# Substitutions in an antibody Fv modelled against a VRR-NUC domain

The starting design was an antibody Fv set against a VRR-NUC domain-containing protein from Micrococcales. All structures and binding outcomes here were predicted by computer, and none was measured.

Target: MTARDMLAAGMTEDQLQRAVQERATRHGWRWHHETDSRRSNAGLPDLVMVHPVQRRIAFWELKRQSPRAKATDEQRAWLDDAAAAGAEAAIIRPIDLLDGTVDAMLAQRPNHL

Starting design: VH: EVQLVESGGGLVKPGGSLRLSCAASGFTFSYYFMSWVRQTPEKRLEWVATIFNEESGGYFPDSVQGRFTISRDNAKNSLYLQMNSLRAEDTAVYYCARLDFDYPSSLLDSWGQGTTVTVSS VL: DIVMTQTPLSLSVTPGQPASISCKSSQSLLDSNGLSFLNWYLQKPGQSPQLLIYLASLRFSGVPDRFSGSGSGTDFTLKISRVEAEDVGVYYCLQNLEIPFTFGGGTKVEIK

A model of the two together, with the target as the first chain:
Amino acid sequence: MTARDMLAAGMTEDQLQRAVQERATRHGWRWHHETDSRRSNAGLPDLVMVHPVQRRIAFWELKRQSPRAKATDEQRAWLDDAAAAGAEAAIIRPIDLLDGTVDAMLAQRPNHL
Amino acid sequence: EVQLVESGGGLVKPGGSLRLSCAASGFTFSYYFMSWVRQTPEKRLEWVATIFNEESGGYFPDSVQGRFTISRDNAKNSLYLQMNSLRAEDTAVYYCARLDFDYPSSLLDSWGQGTTVTVSS
Amino acid sequence: DIVMTQTPLSLSVTPGQPASISCKSSQSLLDSNGLSFLNWYLQKPGQSPQLLIYLASLRFSGVPDRFSGSGSGTDFTLKISRVEAEDVGVYYCLQNLEIPFTFGGGTKVEIK
Repeated sequence: MTARDMLAAGMTEDQLQRAVQERATRHGWRWHHETDSRRSNAGLPDLVMVHPVQRRIAFWELKRQSPRAKATDEQRAWLDDAAAAGAEAAIIRPIDLLDGTVDAMLAQRPNHL
Repeated sequence: EVQLVESGGGLVKPGGSLRLSCAASGFTFSYYFMSWVRQTPEKRLEWVATIFNEESGGYFPDSVQGRFTISRDNAKNSLYLQMNSLRAEDTAVYYCARLDFDYPSSLLDSWGQGTTVTVSS
Repeated sequence: DIVMTQTPLSLSVTPGQPASISCKSSQSLLDSNGLSFLNWYLQKPGQSPQLLIYLASLRFSGVPDRFSGSGSGTDFTLKISRVEAEDVGVYYCLQNLEIPFTFGGGTKVEIK
């Protein structure tokens, strides 16, 4: 078992959220994370981000590594709608943070994308 | 300032048990994985256990699997190592260490001062 | 398990002179992204280990730039460009690519 797989399996959603938010800030994103679901419509992804310089909008759902930690049908539908509207939509898991995928997704994109 | 203070070491006979504690301060304890690393009298360093930031479950090398358990109490900022069926080769200084995730890989970035366990007849 | 081999076992260095320590792994420490999961630690006399270098070549926060790491895959080197009195102690490499995490046997650095 790799150390990365061990760490991914143990990372909580709260740890993932904190790390992702820090990396988003480092990459110039402005973000919001809703802490009170009573004020949100059903299925709204955990993390909403904008990058005004790169003209990007992203909606990310954060989940633990476990296969049992699934996005709800409402969350998946919201992400699908966000993607259809031209935003970046993803489900982010600890492995994505630990293998560098999160940083690559947050980084400046080539012009043709 | 990150501080980790181990305690509970001592002299124990083979087959005995001992419980080590580590008191953490200067950081939000519940945000980090924690590890135990031991240093033998020959000055070799050996990884002993890692626990997630939840209060149960852990990973161990084969040398201690089934004999040691790791736990934590996040409300008390405390990490524990329960050592059972102790052997002479478990004699070492036991360090508590913090795992930091701010990098592409895990780092044991802060270590306590250690507590000495001696297993001898 | 990945075996880590350090050489030399010890070295004596005149203050102000360079020092070089080798660490070799029994298996490649490269991940799928080409990063080498090799760390260096210093244990000063009477102290616990402290992190110096991670990912083979990156200095940890607060580590002087006279410490540099190099190498990839299986062969790694820690260099101290100008040894100071505060650099004495035992240096350890650590692989953190796979569990169990495994350390090298240590290299003791002394001042002549």

Numbering runs sequentially along each chain. Binder residues carry VH or VL, and all others belong to the target.

The Fv sat mainly on the target's N-terminal helices. VH F33, T50, F52, Y59 and F101 covered a largely nonpolar surface comprising M1, M6, L7, A9, G10 and M11, while VL L97, I99 and F101 lay against M1, A3 and M6. VH Y31 and N53 hydrogen-bonded to Q15. Salt bridges joined VL D31 to R4, VH D102 to R26 and VH E54 to R64.

## Variant 1

VH F33S+N53S scored below the starting design. VH F33 had rested on target L7, G10 and M11, and VH N53 had hydrogen-bonded to Q15. The variant could not be placed reliably on the target. Serine may have been too small to supply the ring's nonpolar cover or the amide's reach.

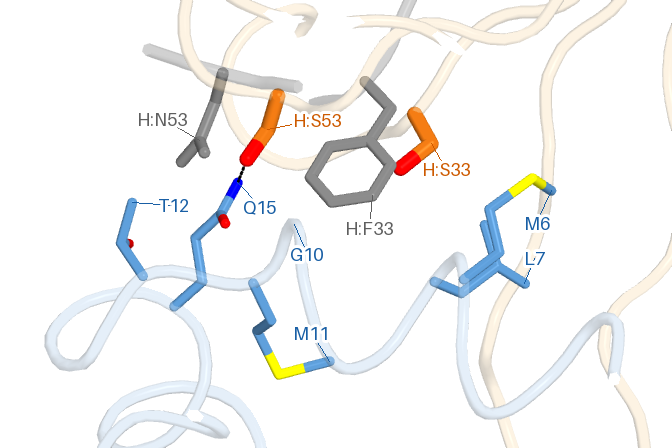
VH F33S+N53S beside target L7, G10, M11 and Q15, with old side chains gray, new ones orange and target residues blue. Throughout, dashed lines are the polar contacts of just the one model drawn; the discussion ignores those that don't recur across predictions.

## Variant 2

With VH Y31F + VL I99L+F101P, the design fell below the running best. Phenylalanine lacks the hydroxyl of VH Y31, a residue that had hydrogen-bonded to target R18. In CDR-L3, the substitutions reshaped the side chains covering M1, A3 and M6, and proline also restricts the backbone. The binding mode was uncertain, leaving these effects unresolved.

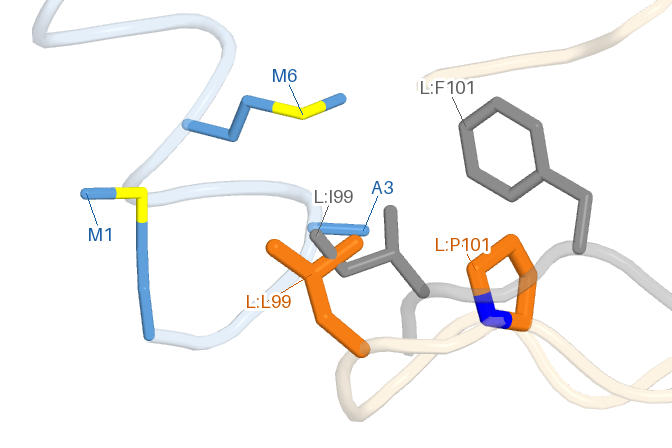
VL I99L+F101P with target M1, A3 and M6.

## Variant 3

VL F37E+I99Y also scored below the running best. VL F37 had only grazed target R4, where glutamate might in principle form a salt bridge. Tyrosine may have been too bulky for the space VL I99 occupied against M1 and M6, but no dependable complex emerged to test either idea.

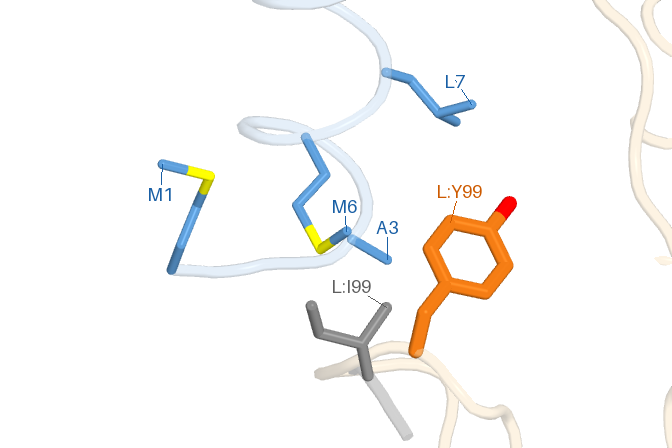
VL I99Y near target M1, A3, M6 and L7.

## Variant 4

VH Y31P+E54R + VL N33Y came in below the running best. VH Y31 had contacted target Q15 and R18, and VL N33 had hydrogen-bonded to the D99 backbone. Replacing VH E54 with arginine put a positive charge where an acid had paired with R64. Repulsion was plausible, although the variant's placement remained uncertain.

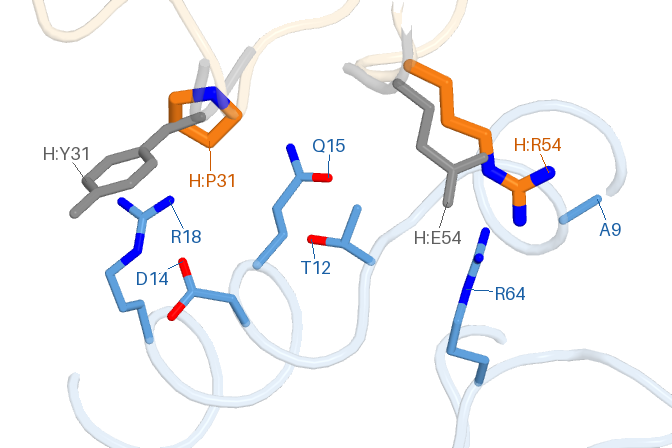
VH Y31P+E54R with target T12, Q15, R18 and R64.

## Variant 5

For VL D31R+N96Q, the score was below the running best. VL N96 had been marginal at target A3, whereas VL D31 had formed a salt bridge with R4. The charge reversal was thus the likelier cause, an inference made without a reliable model of the complex.

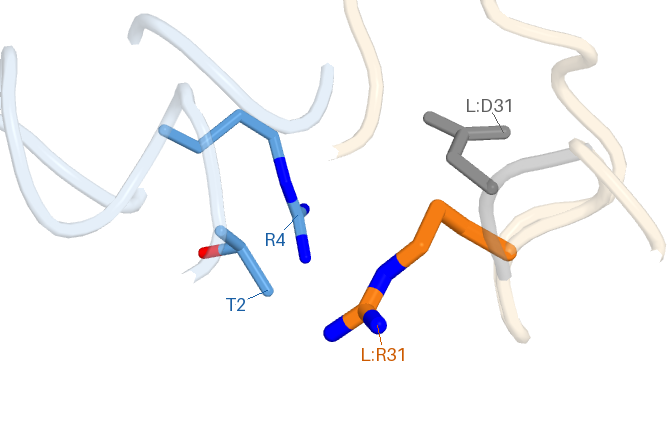
VL D31R beside target T2 and R4.

## Variant 6

VH T50S+L99V scored below the running best and yielded no trustworthy binding mode. VH T50 had packed against target M6, and VH L99 had brushed L7. Each substitution removed a carbon, possibly leaving this nonpolar patch underfilled.

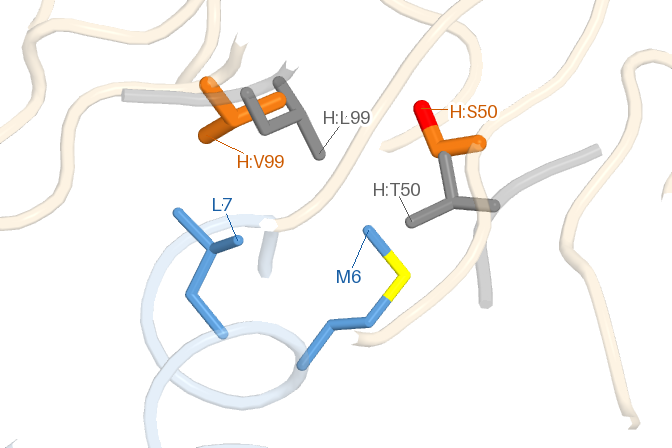
VH T50S+L99V near target M6 and L7.

## Variant 7

VH F52V+D102E scored above the starting design and became the running best. In CDR-H2, VH F52 had covered target M6, A9 and G10. Valine instead met L7 and G10, with a backbone hydrogen bond to Q15, and VH N53 gained a hydrogen bond to the G10 backbone. The smaller side chain may have let the loop settle closer.

In CDR-H3, VH D102 had paired with R26 but lay near the like-charged E22, while glutamate made no persistent contact at this stage. The VH E54 bridge to R64 was also lost. Neither substitution could be credited separately.

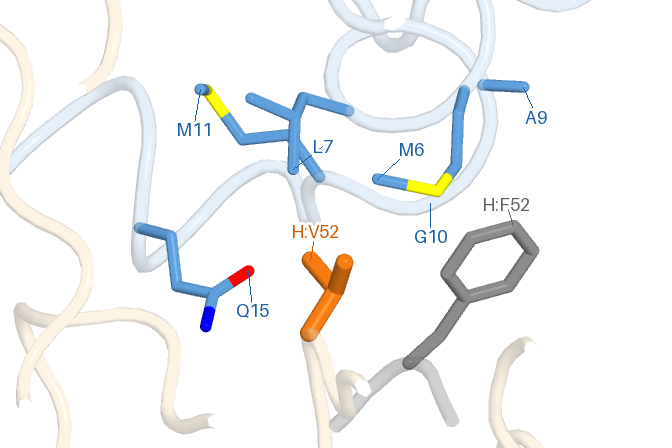
VH F52V with target M6, L7, A9, G10 and Q15.

## Variant 8

VH T50I alone lifted the score above the running best and was carried forward. Threonine had packed against target M6, whereas isoleucine only skimmed L7. Nearby, VH V52 exchanged G10 for M11, and VH Y59 gained L7. The residue's own contacts did not explain the gain, which may have come from a larger, nonpolar side chain adjusting its neighbours.

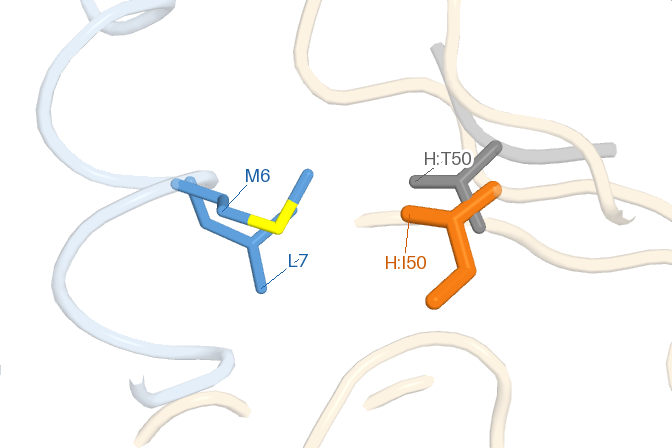
VH T50I beside target M6 and L7.

## Variant 9

VH P104G + VL N33K+E98Y scored above the running best, and all three were retained. VL N33, by now only loosely touching target D99, gave way to a lysine that formed a salt bridge with it. VL Y98 packed against M1 and T2, which glutamate had only grazed. VH P104 had lacked a stable contact, while glycine lightly approached R4 and the L98–G100 stretch. Charge pairing, added packing and a freer CDR-H3 could each have contributed.

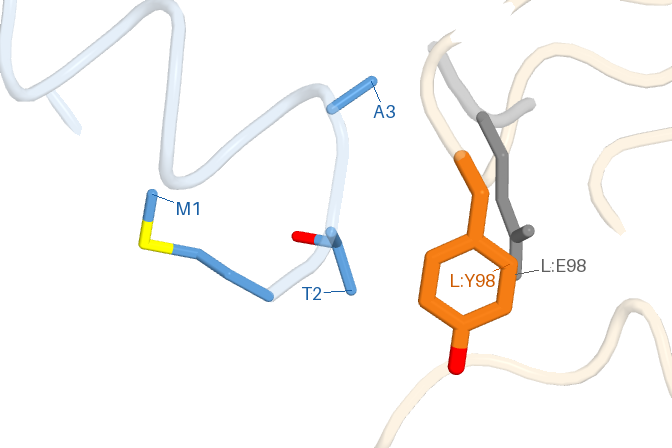
VL E98Y with target M1, T2 and A3.

## Variant 10

VH F33N + VL N96D+L97V dropped far below the running best. VH F33 had covered target L7, M11 and L98, but asparagine only brushed L7 and Q15, and VH V52 lost L7 and M11. VL L97V kept the backbone hydrogen bond to A3 but gave up packing on T2, while VL N96D remained marginal at A3. A small polar residue replacing the ring on a hydrophobic patch seemed the likeliest cause.

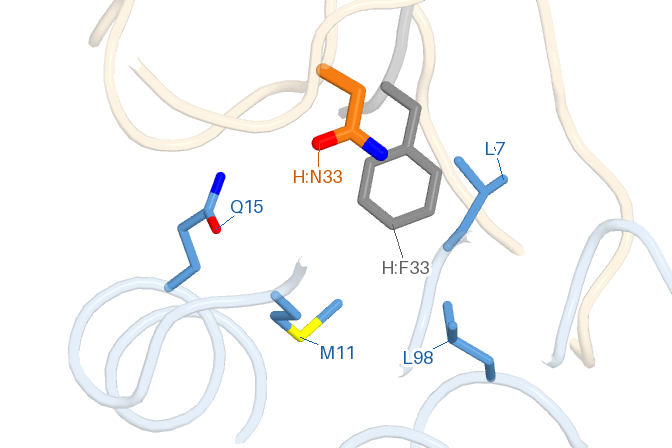
VH F33N with target L7, M11, Q15 and L98.

## Variant 11

VH S106L + VL Y98E scored above the running best and replaced it. Serine had scarcely reached target L7, whereas VH L106 packed against A3, R4 and L7. VH I50 also gained packing on L7, and VL F37 on R4. Restoring VL E98 surrendered the tyrosine's packing on M1 and T2, so that contact appeared dispensable. Leucine filling space along the helix was the more plausible source of the gain, though it was not tested alone.

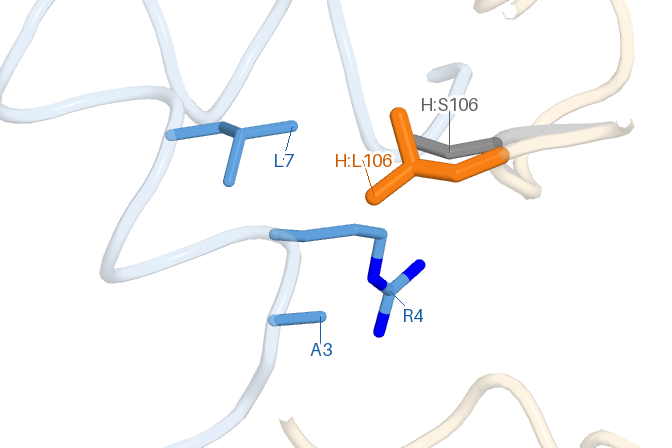
VH S106L beside target A3, R4 and L7.

## Variant 12

VH E102M+G104D + VL K33T scored far below the running best. By this point, VH E102 formed salt bridges with target R23 and R26. Methionine offered only packing on A19 and a backbone hydrogen bond to R23. VH G104D lost a backbone hydrogen bond to R4 and placed an acid near target D103, while VL K33T lost the bridge to D99. All three worsened the charge match, which probably explained the large drop.

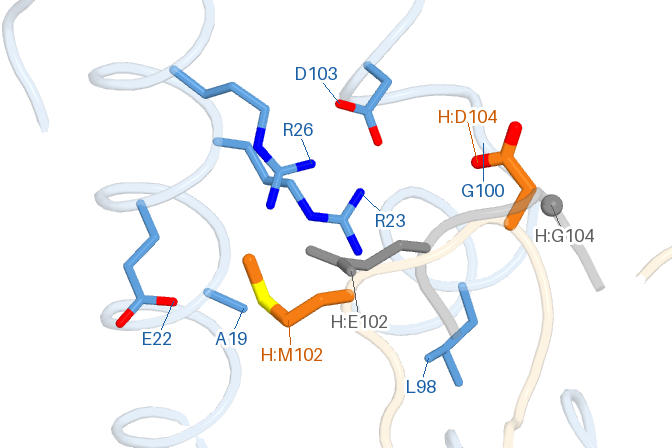
VH E102M+G104D with target A19, R23, R26 and D103.

## Variant 13

The combination VH Y59M+S105R + VL D31Y ended below the running best. VH M59 still packed against target M6 and L7 but lacked the tyrosine's hydrogen bond to the M6 backbone. VH S105R exchanged a glancing contact with L98 for one with R4. VL D31Y traded the R4 salt bridge for packing on T2, and the VL K33 bridge to D99 also disappeared. New backbone hydrogen bonds to R4 and D103 apparently did not compensate.

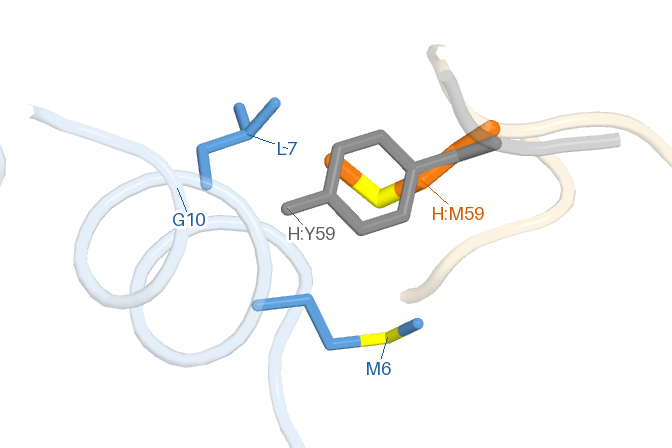
VH Y59M with target M6, L7 and G10.

## Variant 14

With VH F33I+G104N, the score fell far below the running best. Isoleucine kept target L7 but lost M11 and L98, suggesting that hydrophobicity without the ring's breadth was insufficient. VH N104 lost the backbone hydrogen bond to R4, perhaps because that contact required a conformation most accessible to glycine.

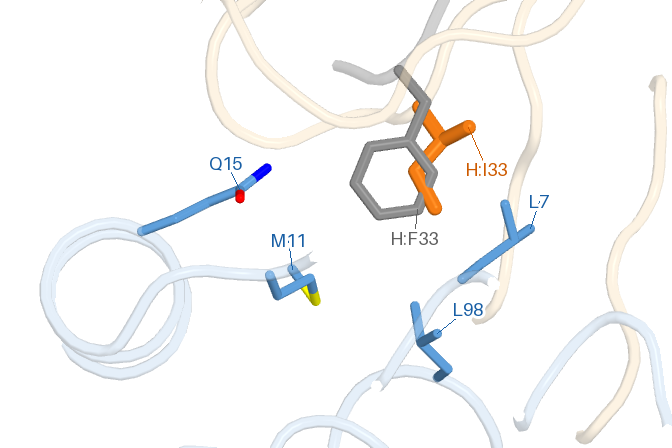
VH F33I near target L7, M11 and L98.

## Variant 15

VH Y31D+I50F scored far below the running best. VH Y31 had packed against target A19 and E22, whereas aspartate retained only E22, itself an acid. VH F50 still reached L7, but VH V52 lost L7, G10 and its hydrogen bond to Q15. The larger ring may have displaced CDR-H2, with charge repulsion possibly adding to the cost.

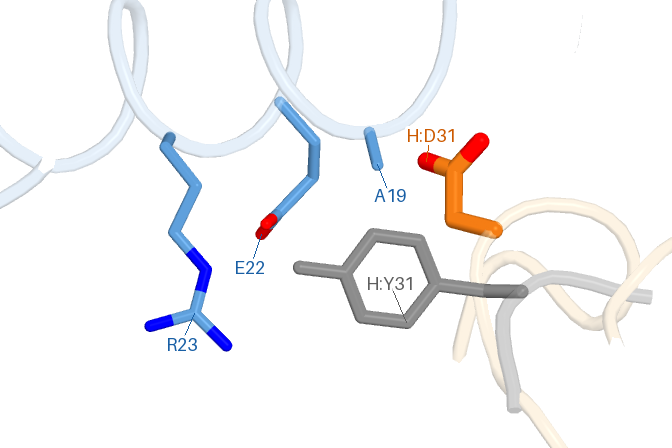
VH Y31D with target A19, E22 and R23.

## Variant 16

VH F33L+Y59F+G104K finished below the running best. Leucine, like isoleucine, held target L7 but not M11 or L98. VH F59 preserved packing on M6 and L7 without the hydrogen bond to M6, consistent with a role for the tyrosine hydroxyl. VH K104 lost the backbone bond to R4 and formed no salt bridge with nearby D99.

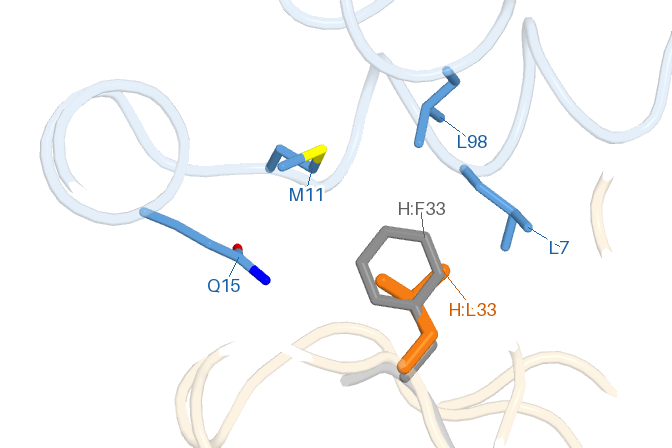
VH F33L near target L7, M11 and L98.

## Final design

Variant 11 was the overall best, scoring far above the start with a confidently predicted interface. It carried VH T50I+F52V+D102E+P104G+S106L + VL N33K.

Final sequence: VH: EVQLVESGGGLVKPGGSLRLSCAASGFTFSYYFMSWVRQTPEKRLEWVAIIVNEESGGYFPDSVQGRFTISRDNAKNSLYLQMNSLRAEDTAVYYCARLDFEYGSLLLDSWGQGTTVTVSS VL: DIVMTQTPLSLSVTPGQPASISCKSSQSLLDSKGLSFLNWYLQKPGQSPQLLIYLASLRFSGVPDRFSGSGSGTDFTLKISRVEAEDVGVYYCLQNLEIPFTFGGGTKVEIK

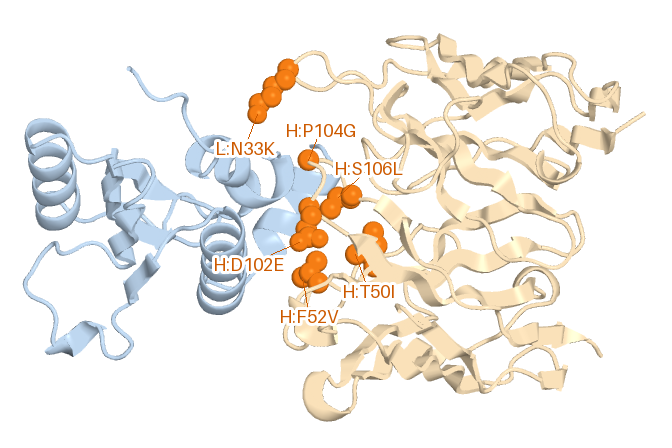
The final complex, with the target pale blue, the binder pale orange and side chains differing from the start as orange spheres.

## What the predictions favored

The predictions favored close nonpolar packing around target L7. This meant a broad aromatic at VH F33, spanning L7, M11 and L98, and aliphatic side chains at VH I50, V52 and L106. VH Y59 supplied both packing and a hydrogen bond at M6. VH Y31 covered A19 and E22, VH F101 covered target L97 and L98, and VL I99 and F101 lay against A3.

Around this core, the models favored complementary charges: VH E102 against R23 and R26, VL D31 against R4, and VL K33 against D99. Hydrogen bonds from VH V52 and N53 engaged Q15, and the backbones of VH G104 and VL L97 engaged R4 and A3, respectively.

Changes to avoid, according to the predictions, were smaller side chains at VH 33, serine or an aromatic at VH 50, replacement of VH G104, loss of the salt bridges in that outer ring, and acids facing E22 or D103. Only VH T50I was tested alone, so the other preferences were inferred from combined substitutions and modelled contacts.